The target is a viral HNH nuclease domain-containing protein.

Target sequence: MGNQQVSLENLYRIKPLGDTLFHDGLGNIFSTKRGKLKKLTLIPHGGKTKKTYYRVKALGRLWMVHHLVCIEKYNRLMFSGESVNHLDGDTENNSPENLEFSTHEKQCIHAKQNKLYCCGEDWHKARKLI

Starting binder sequence: SLAEALYLAFVGVPGQDPDGEEESFAYLRRYVDLSPGEWARLRGLRRRFWAVDDAEDVPADPEEEALVRRVAAVLARHQ

Folding the sequences together gives this model.
Amino acid sequence: MGNQQVSLENLYRIKPLGDTLFHDGLGNIFSTKRGKLKKLTLIPHGGKTKKTYYRVKALGRLWMVHHLVCIEKYNRLMFSGESVNHLDGDTENNSPENLEFSTHEKQCIHAKQNKLYCCGEDWHKARKLI
Amino acid sequence: SLAEALYLAFVGVPGQDPDGEEESFAYLRRYVDLSPGEWARLRGLRRRFWAVDDAEDVPADPEEEALVRRVAAVLARHQ
């Protein structure tokens, strides 16, 4: 009796974080760390007057669900200073179609064009030396 | 459940990461009255909680389970 149901075929592995975390495109996060598929508990974050964001605990830390979905969607970790935007403004809608990285890089590039550099011409060289 | 108590005690308070121990316990002391030994046990339990991904995998003896359930009950009453 195989339990390789539609849910396994509809899961997206969050590749930049290894092989144990998945999402279903509906705002749920799953783990295979214990040798079987387990839905992780969604932990609400936000006050009474603030929008609610969902988090999960995995890999020894808390993750925002919308961050994890974007990491999978774009197959990379977030850059320093990036955020994730909910396109419809509903922070409980964590489908990949509703999420995108917000590009502080464009603002940094624009400031560099208006000044010598926001990060300096040799920014990449300095990072390599460090 | 034990998992729910662990999440309320260690994620439902400030200091929501492995390095947030001091902030978390400063907050908890305002609402929960425990003995010094109980504080030490709760601190150890928090460290184990952050060392594993699944709250169901947290090693806890019956005394520690009772302790965190009591802490969670107090927190639930205060939101």

All structures and effects described here are computed predictions, not measurements, and real binding may differ.

## Step 1: Position 7

Within the binder, Y7→A decreases predicted affinity for the target. Y7, in the first helix, rests against target I43, and with alanine there the complex cannot be placed reliably. A methyl group is probably too short to replace the ring against this hydrophobic side chain. The starting design remains the baseline.

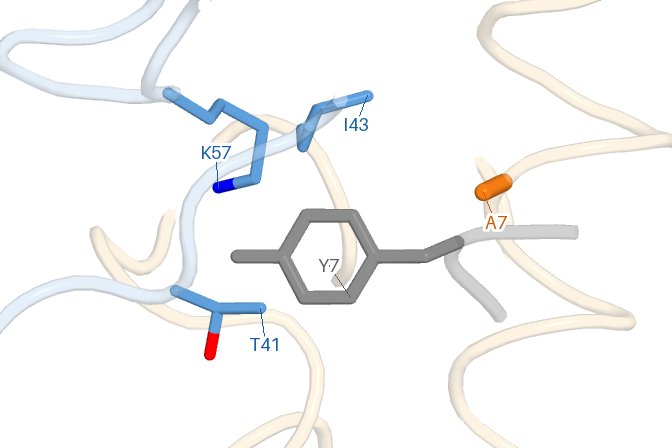
Y7→A near target T41, I43 and K57, with the old side chain gray, the new one orange and target residues blue. Only one of the repeated predictions is pictured each time, with dashes for its possible hydrogen bonds; the text follows the consensus of the predictions, so the two can differ.

## Step 2: Positions 7, 52 and 53

Three swaps are made together, Y7→A, V52→S and D53→M, and predicted binding declines. In the baseline, the backbone of loop residue V52 hydrogen-bonds to target K57, while D53 forms a salt bridge with target K33 that methionine cannot make. The variant has no dependable pose, but neither does Y7→A alone, so the loop swaps cannot be judged separately.

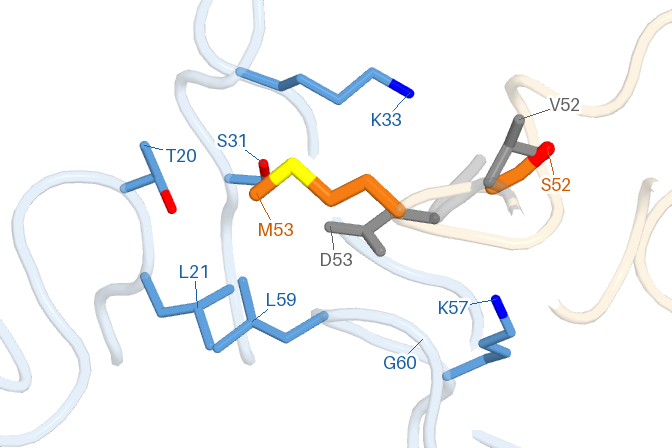
D53→M and V52→S near target S31, K33, K57 and L59.

## Step 3: Position 54

When D54→S is applied, contact with the target should strengthen greatly. This loop position gives up a salt bridge to target K38, though serine still lies against that lysine. A small, neutral side chain may suit the confined space better than a carboxylate, even beside a positive charge. The variant becomes the baseline.

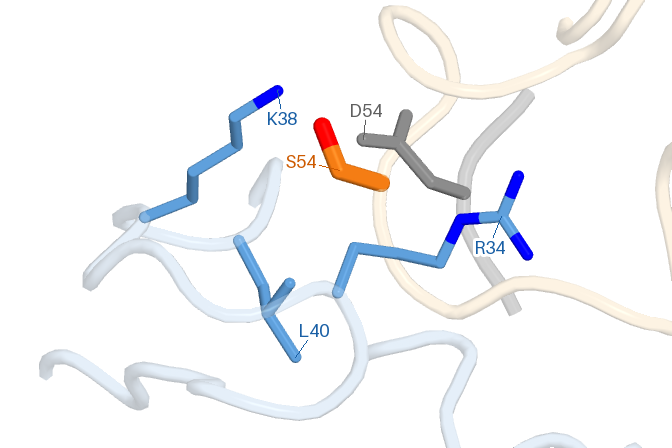
D54→S near target R34, K38 and L40.

## Step 4: Position 55

With A55→G, the binder is expected to bind about as well as before. The loop alanine has no lasting contact, and glycine only grazes target K38 and T41. Neighbouring S54 gains hydrogen bonds to the target's T41 backbone and contact with I43, but other interactions disappear, including the bond from binder Q16 to target R55. Gains and losses may cancel, and the swap is not kept.

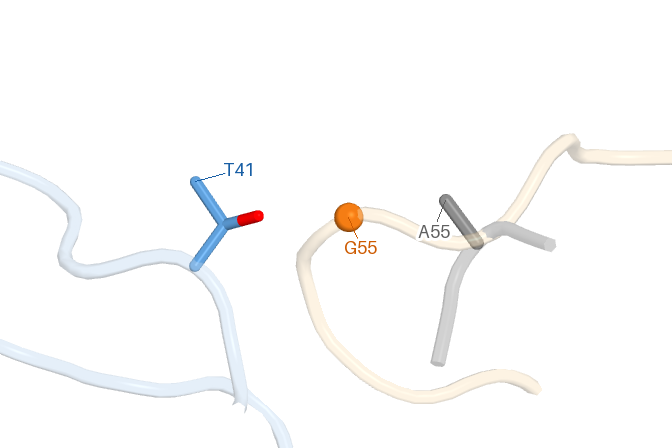
A55→G beside target T41.

## Step 5: Positions 11, 18, 46 and 55

The interface with V11→A, P18→R, R46→H and A55→G is likely better than the baseline's. Loop residue 18 still lies against target G60 and now adds a backbone-to-backbone hydrogen bond, plausibly because arginine has the amide hydrogen that proline lacks. Binder D17 meets target R61, and S54 bonds to target T41.

In the binder's helices, A11 retains only a trace of valine's contact with target L62, and position 46 stays off the interface. No single swap can be credited, and all four enter the baseline.

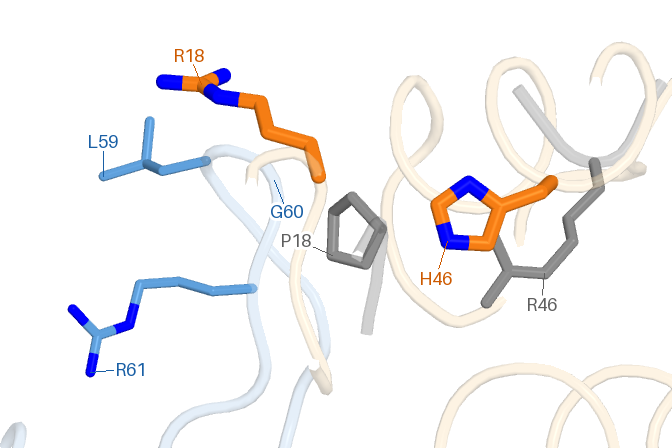
P18→R and R46→H, with target L59, G60 and R61.

## Step 6: Positions 17, 49, 51 and 56

With D17→I, F49→V, A51→G and E56→D present, the binder's predicted hold loosens sharply. No reliable pose emerges. In the baseline, F49 lies against target K57, the A51 backbone bonds to target K33, and E56 pairs with target R34 and K38. Shorter side chains may fail to reach these partners, and glycine may destabilize the third helix.

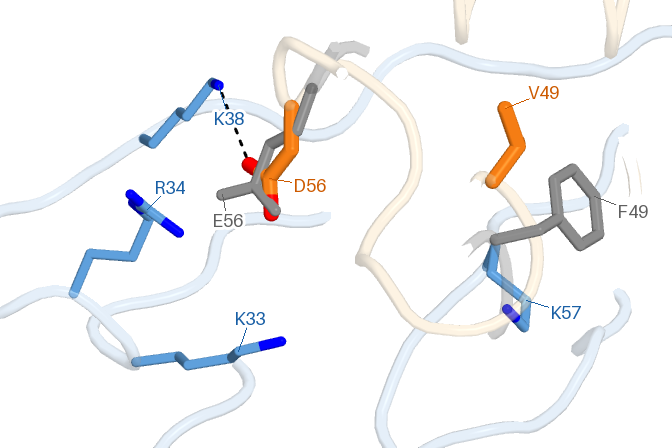
E56→D and F49→V near target K33, R34, K38 and K57.

## Step 7: Positions 25, 44 and 76

Together, F25→M, G44→D and A76→R increase the binder's predicted affinity. They lie in the second, third and fourth helices, and none makes lasting contact with the target before or after. The contacts therefore do not explain the gain, although replacing a helical glycine might steady the fold. All three are carried into the baseline.

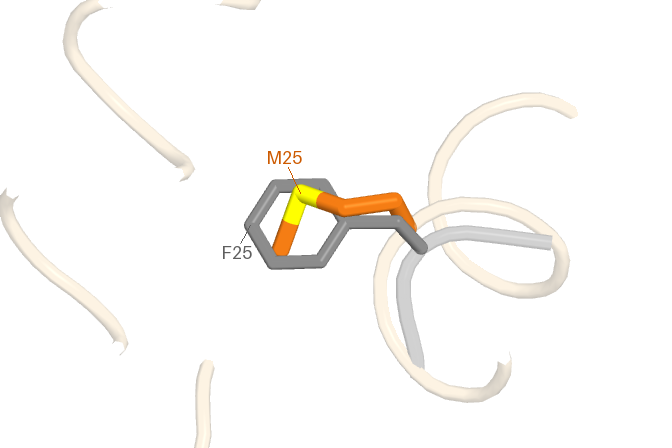
F25→M, with no target residue close enough to draw.

## Step 8: Positions 16, 17 and 49

The swaps Q16→M, D17→N and F49→D bring a steep decline in modelled binding. M16 only brushes target L62, and N17 keeps the contact with target R61. D49 replaces the ring's packing against target K57 with a salt bridge, while binder Y7 and V52 lose their contacts with that lysine. The charge pair appears poor compensation, though the other swaps may contribute.

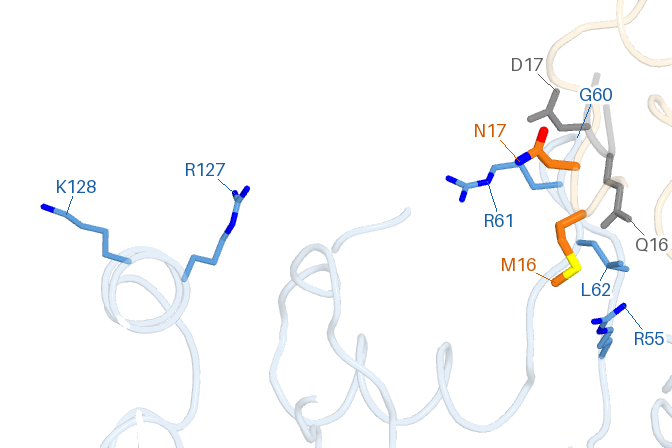
D17→N and Q16→M near target R55, G60, R61 and L62.

## Step 9: Positions 16, 17, 52 and 54

When Q16→K, D17→Q, V52→F and S54→D are applied, contact should weaken greatly. The variant cannot be positioned with confidence. Baseline S54 nestles among target T41, I43, V56 and K57, hydrogen-bonding to the backbones of T41 and K57. Restoring aspartate reverses the favorable swap of step 3, making it a plausible cause among the four.

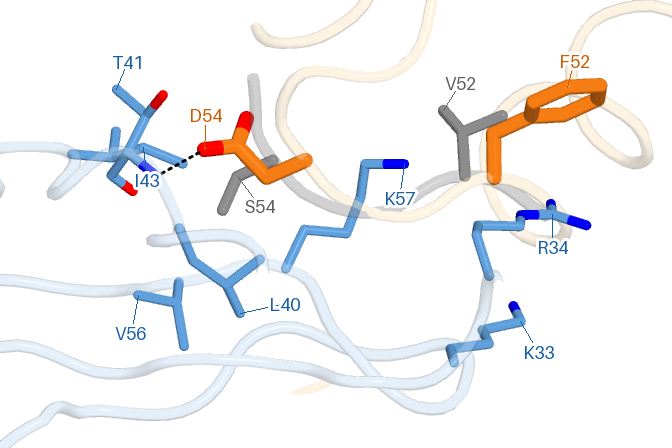
S54→D and V52→F near target K33, T41, I43, V56 and K57.

## Step 10: Position 16

Q16→D leaves the binder's expected binding essentially unchanged. The loop glutamine only skims target R61 and L62, and aspartate makes no persistent contact. With so little to lose, this position seems peripheral. The baseline retains Q16.

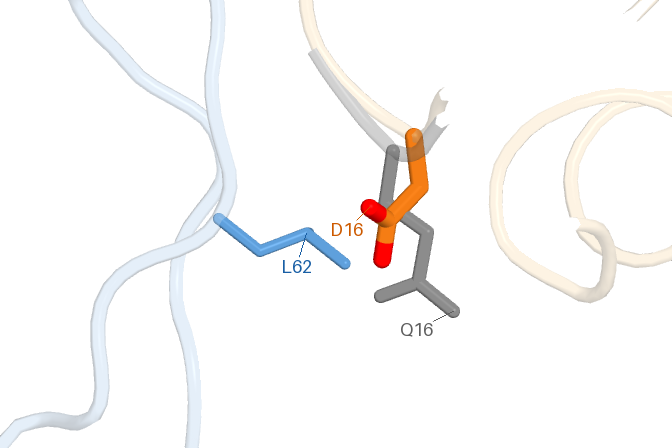
Q16→D beside target L62.

## Step 11: Positions 18, 53 and 55

The interface with R18→Y, D53→Y and G55→Q is likely far worse than the baseline's. Binder D53 hydrogen-bonds to target S31, pairs with K33 and lies against L40 and A58. Tyrosine removes the charge and adds bulk there, while glutamine restricts the loop more than glycine does. Either could matter, but without a trustworthy pose the cause stays open.

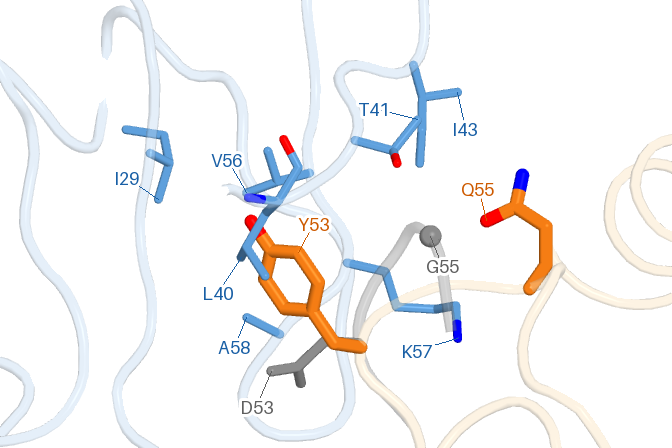
D53→Y and G55→Q laid onto the earlier design's pose, near target L40, T41, K57 and A58.

## Step 12: Positions 18, 54 and 55

Given R18→E, S54→D and G55→Y, the binder's hold is predicted to loosen considerably. E18 preserves the backbone bond to target G60. D54 regains the salt bridge to target K38 but loses serine's packing against T41, I43, V56 and K57. Y55 now touches three of those residues, while binder E56 loses its pairing with target R34. The new contacts apparently cannot replace serine's close fit.

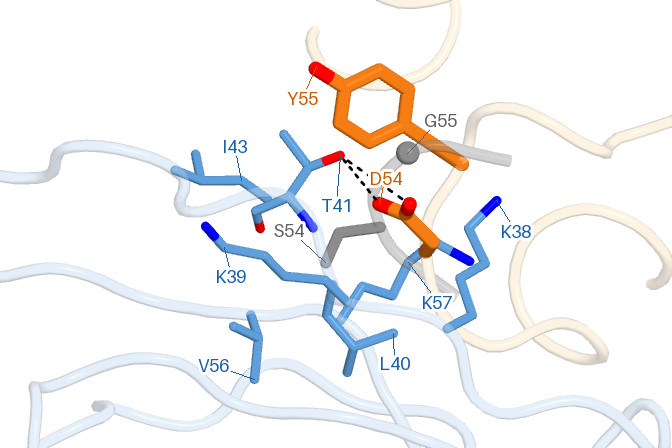
S54→D and G55→Y near target K38, T41, I43 and K57.

## Step 13: Position 49

Within the binder, F49→E greatly decreases predicted affinity. At this third-helix position, glutamate keeps both the backbone bond and the packing with target K57, and adds a salt bridge. However, binder R18 loses target G60, and E56 loses its pairing with target K38. As step 8 also suggests, a ring along the lysine's hydrocarbon stem may seat the binder better than an acid.

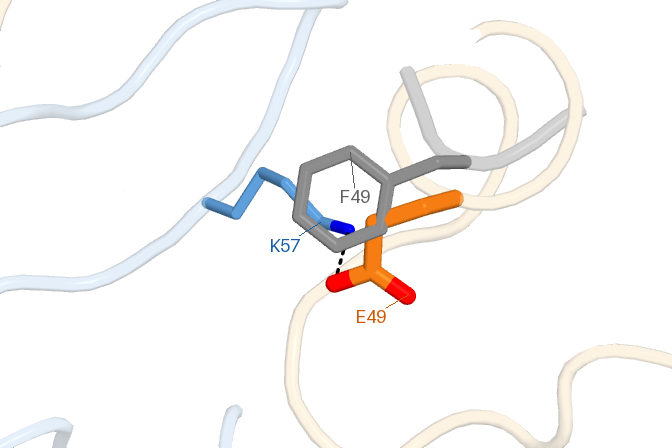
F49→E beside target K57.

## Step 14: Positions 11, 49 and 50

The binder receives A11→L, F49→Y and W50→D, and predicted binding falls steeply. L11 reaches target K57 and L62, and Y49 keeps phenylalanine's contacts. W50, however, spans target K57, G60, R61 and L62, whereas aspartate offers only a backbone bond to K57. The pose shifts, and binder D17 and R18 lose interactions with the target. Removal of the large ring is the likeliest cause.

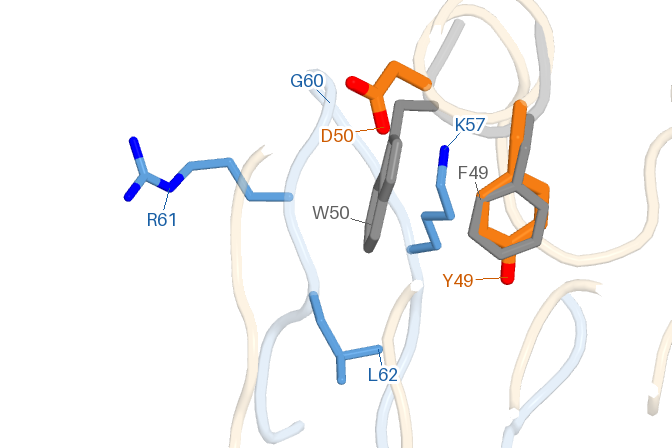
W50→D and F49→Y near target K57, G60, R61 and L62.

## Step 15: Positions 7, 11, 51 and 56

When Y7→L, A11→I, A51→F and E56→K are applied, contact should weaken markedly. No convincing pose results. The swaps remove the ring lying against target I43 and K57, enlarge two alanines at the interface, and put a positive charge where E56 pairs with target R34 and K38. Repulsion is plausible, but its share cannot be separated.

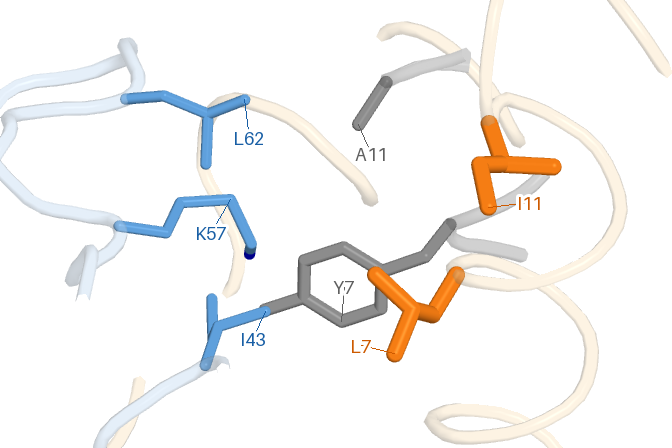
Y7→L and A11→I laid onto the earlier design's pose, near target I43, K57 and L62.

## Step 16: Positions 18, 51, 54 and 55

R18→Q, A51→E, S54→D and G55→Y are expected to make the binder bind worse. Q18 and E51 preserve their backbone bonds to target G60 and K33, respectively. D54 again trades serine's packing for a salt bridge to target K38, and Y55 only grazes target T41. The decline is milder than in step 12 but again suggests that aspartate fits poorly.

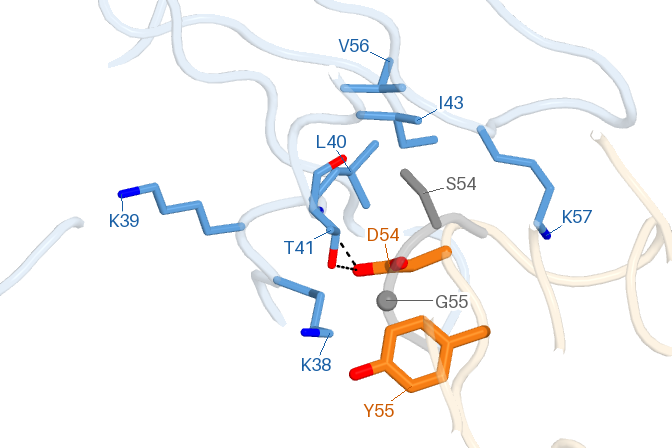
S54→D and G55→Y near target K38, L40, T41 and K57.

## Step 17: Positions 17, 18 and 55

With D17→Y, R18→K and G55→H, the interface is likely much poorer than the baseline's. The swaps alter the binder loop that meets target G60 and R61, and add a ring where glycine skirts target K38 and T41. Crowding is possible, but the pose is too uncertain to show it.

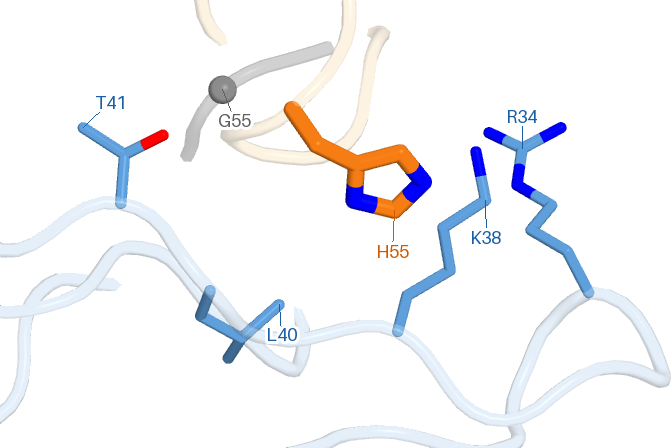
G55→H near target R34, K38, L40 and T41.

## Step 18: Positions 17, 49 and 52

Once D17→Y, F49→Y and V52→I are present, the predicted hold loosens greatly. Y49 and I52 maintain their predecessors' contacts with target K57. Y17 loses contact with target R61, neighbouring R18 leaves target G60, and binder Y7 moves from target K57 to R55 and L62. The losses point tentatively to the loop around position 17.

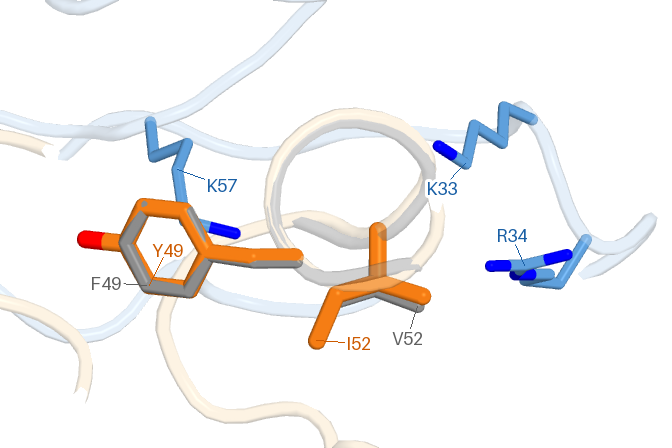
V52→I and F49→Y near target K33, R34 and K57.

## Step 19: Position 50

W50→Q greatly decreases the binder's predicted affinity. Glutamine makes a backbone bond to target K57 but loses all of tryptophan's packing. Binder D17 and R18 also part from target R61 and G60, despite new contacts between Q16 and target L62. This lone swap supports the reading of step 14: the broad ring seems to cover the target surface and help position the adjacent binder loop.

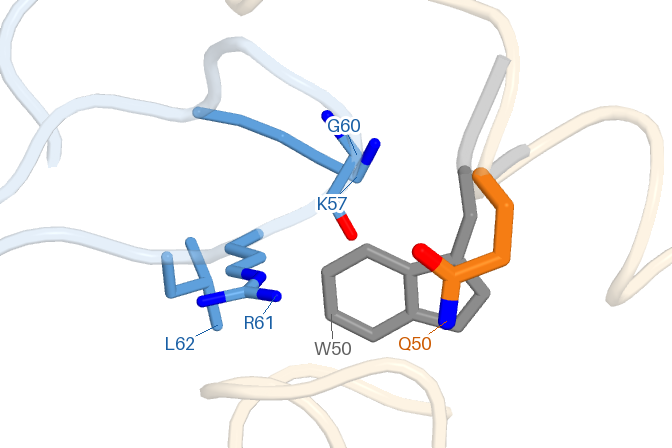
W50→Q near target K57, G60, R61 and L62.

## What the predictions favor

The best design is the baseline set in step 7, carrying V11→A, P18→R, F25→M, G44→D, R46→H, D54→S, A55→G and A76→R. Its interface is confidently modelled, and it is predicted to bind far better than the starting design.

Final binder sequence: SLAEALYLAFAGVPGQDRDGEEESMAYLRRYVDLSPGEWARLRDLHRRFWAVDSGEDVPADPEEEALVRRVAAVLRRHQ

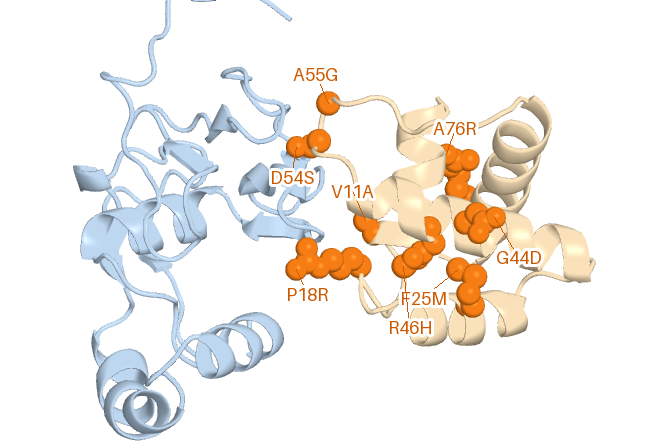
The whole final complex, with the target pale blue, the binder pale orange and side chains that differ from the start as orange spheres.

The predictions favor aromatic side chains around the target's K57 strand: binder Y7 against I43 and K57, F49 against K57, and W50 across K57 and G60 to L62. Position 54 prefers a small, neutral serine that can bond to the target backbone. The best design also has acids at 53, facing target K33, and 56, facing R34 and K38, plus glycine at 55 and a backbone bond from 18 to target G60, although the benefit of each is not isolated.

The swaps to avoid are alanine at binder position 7, acids at 49 or 54, and smaller polar residues at 50. Although this target surface is rich in lysine and arginine, an added salt bridge does not by itself improve predicted binding, and close packing appears to matter more.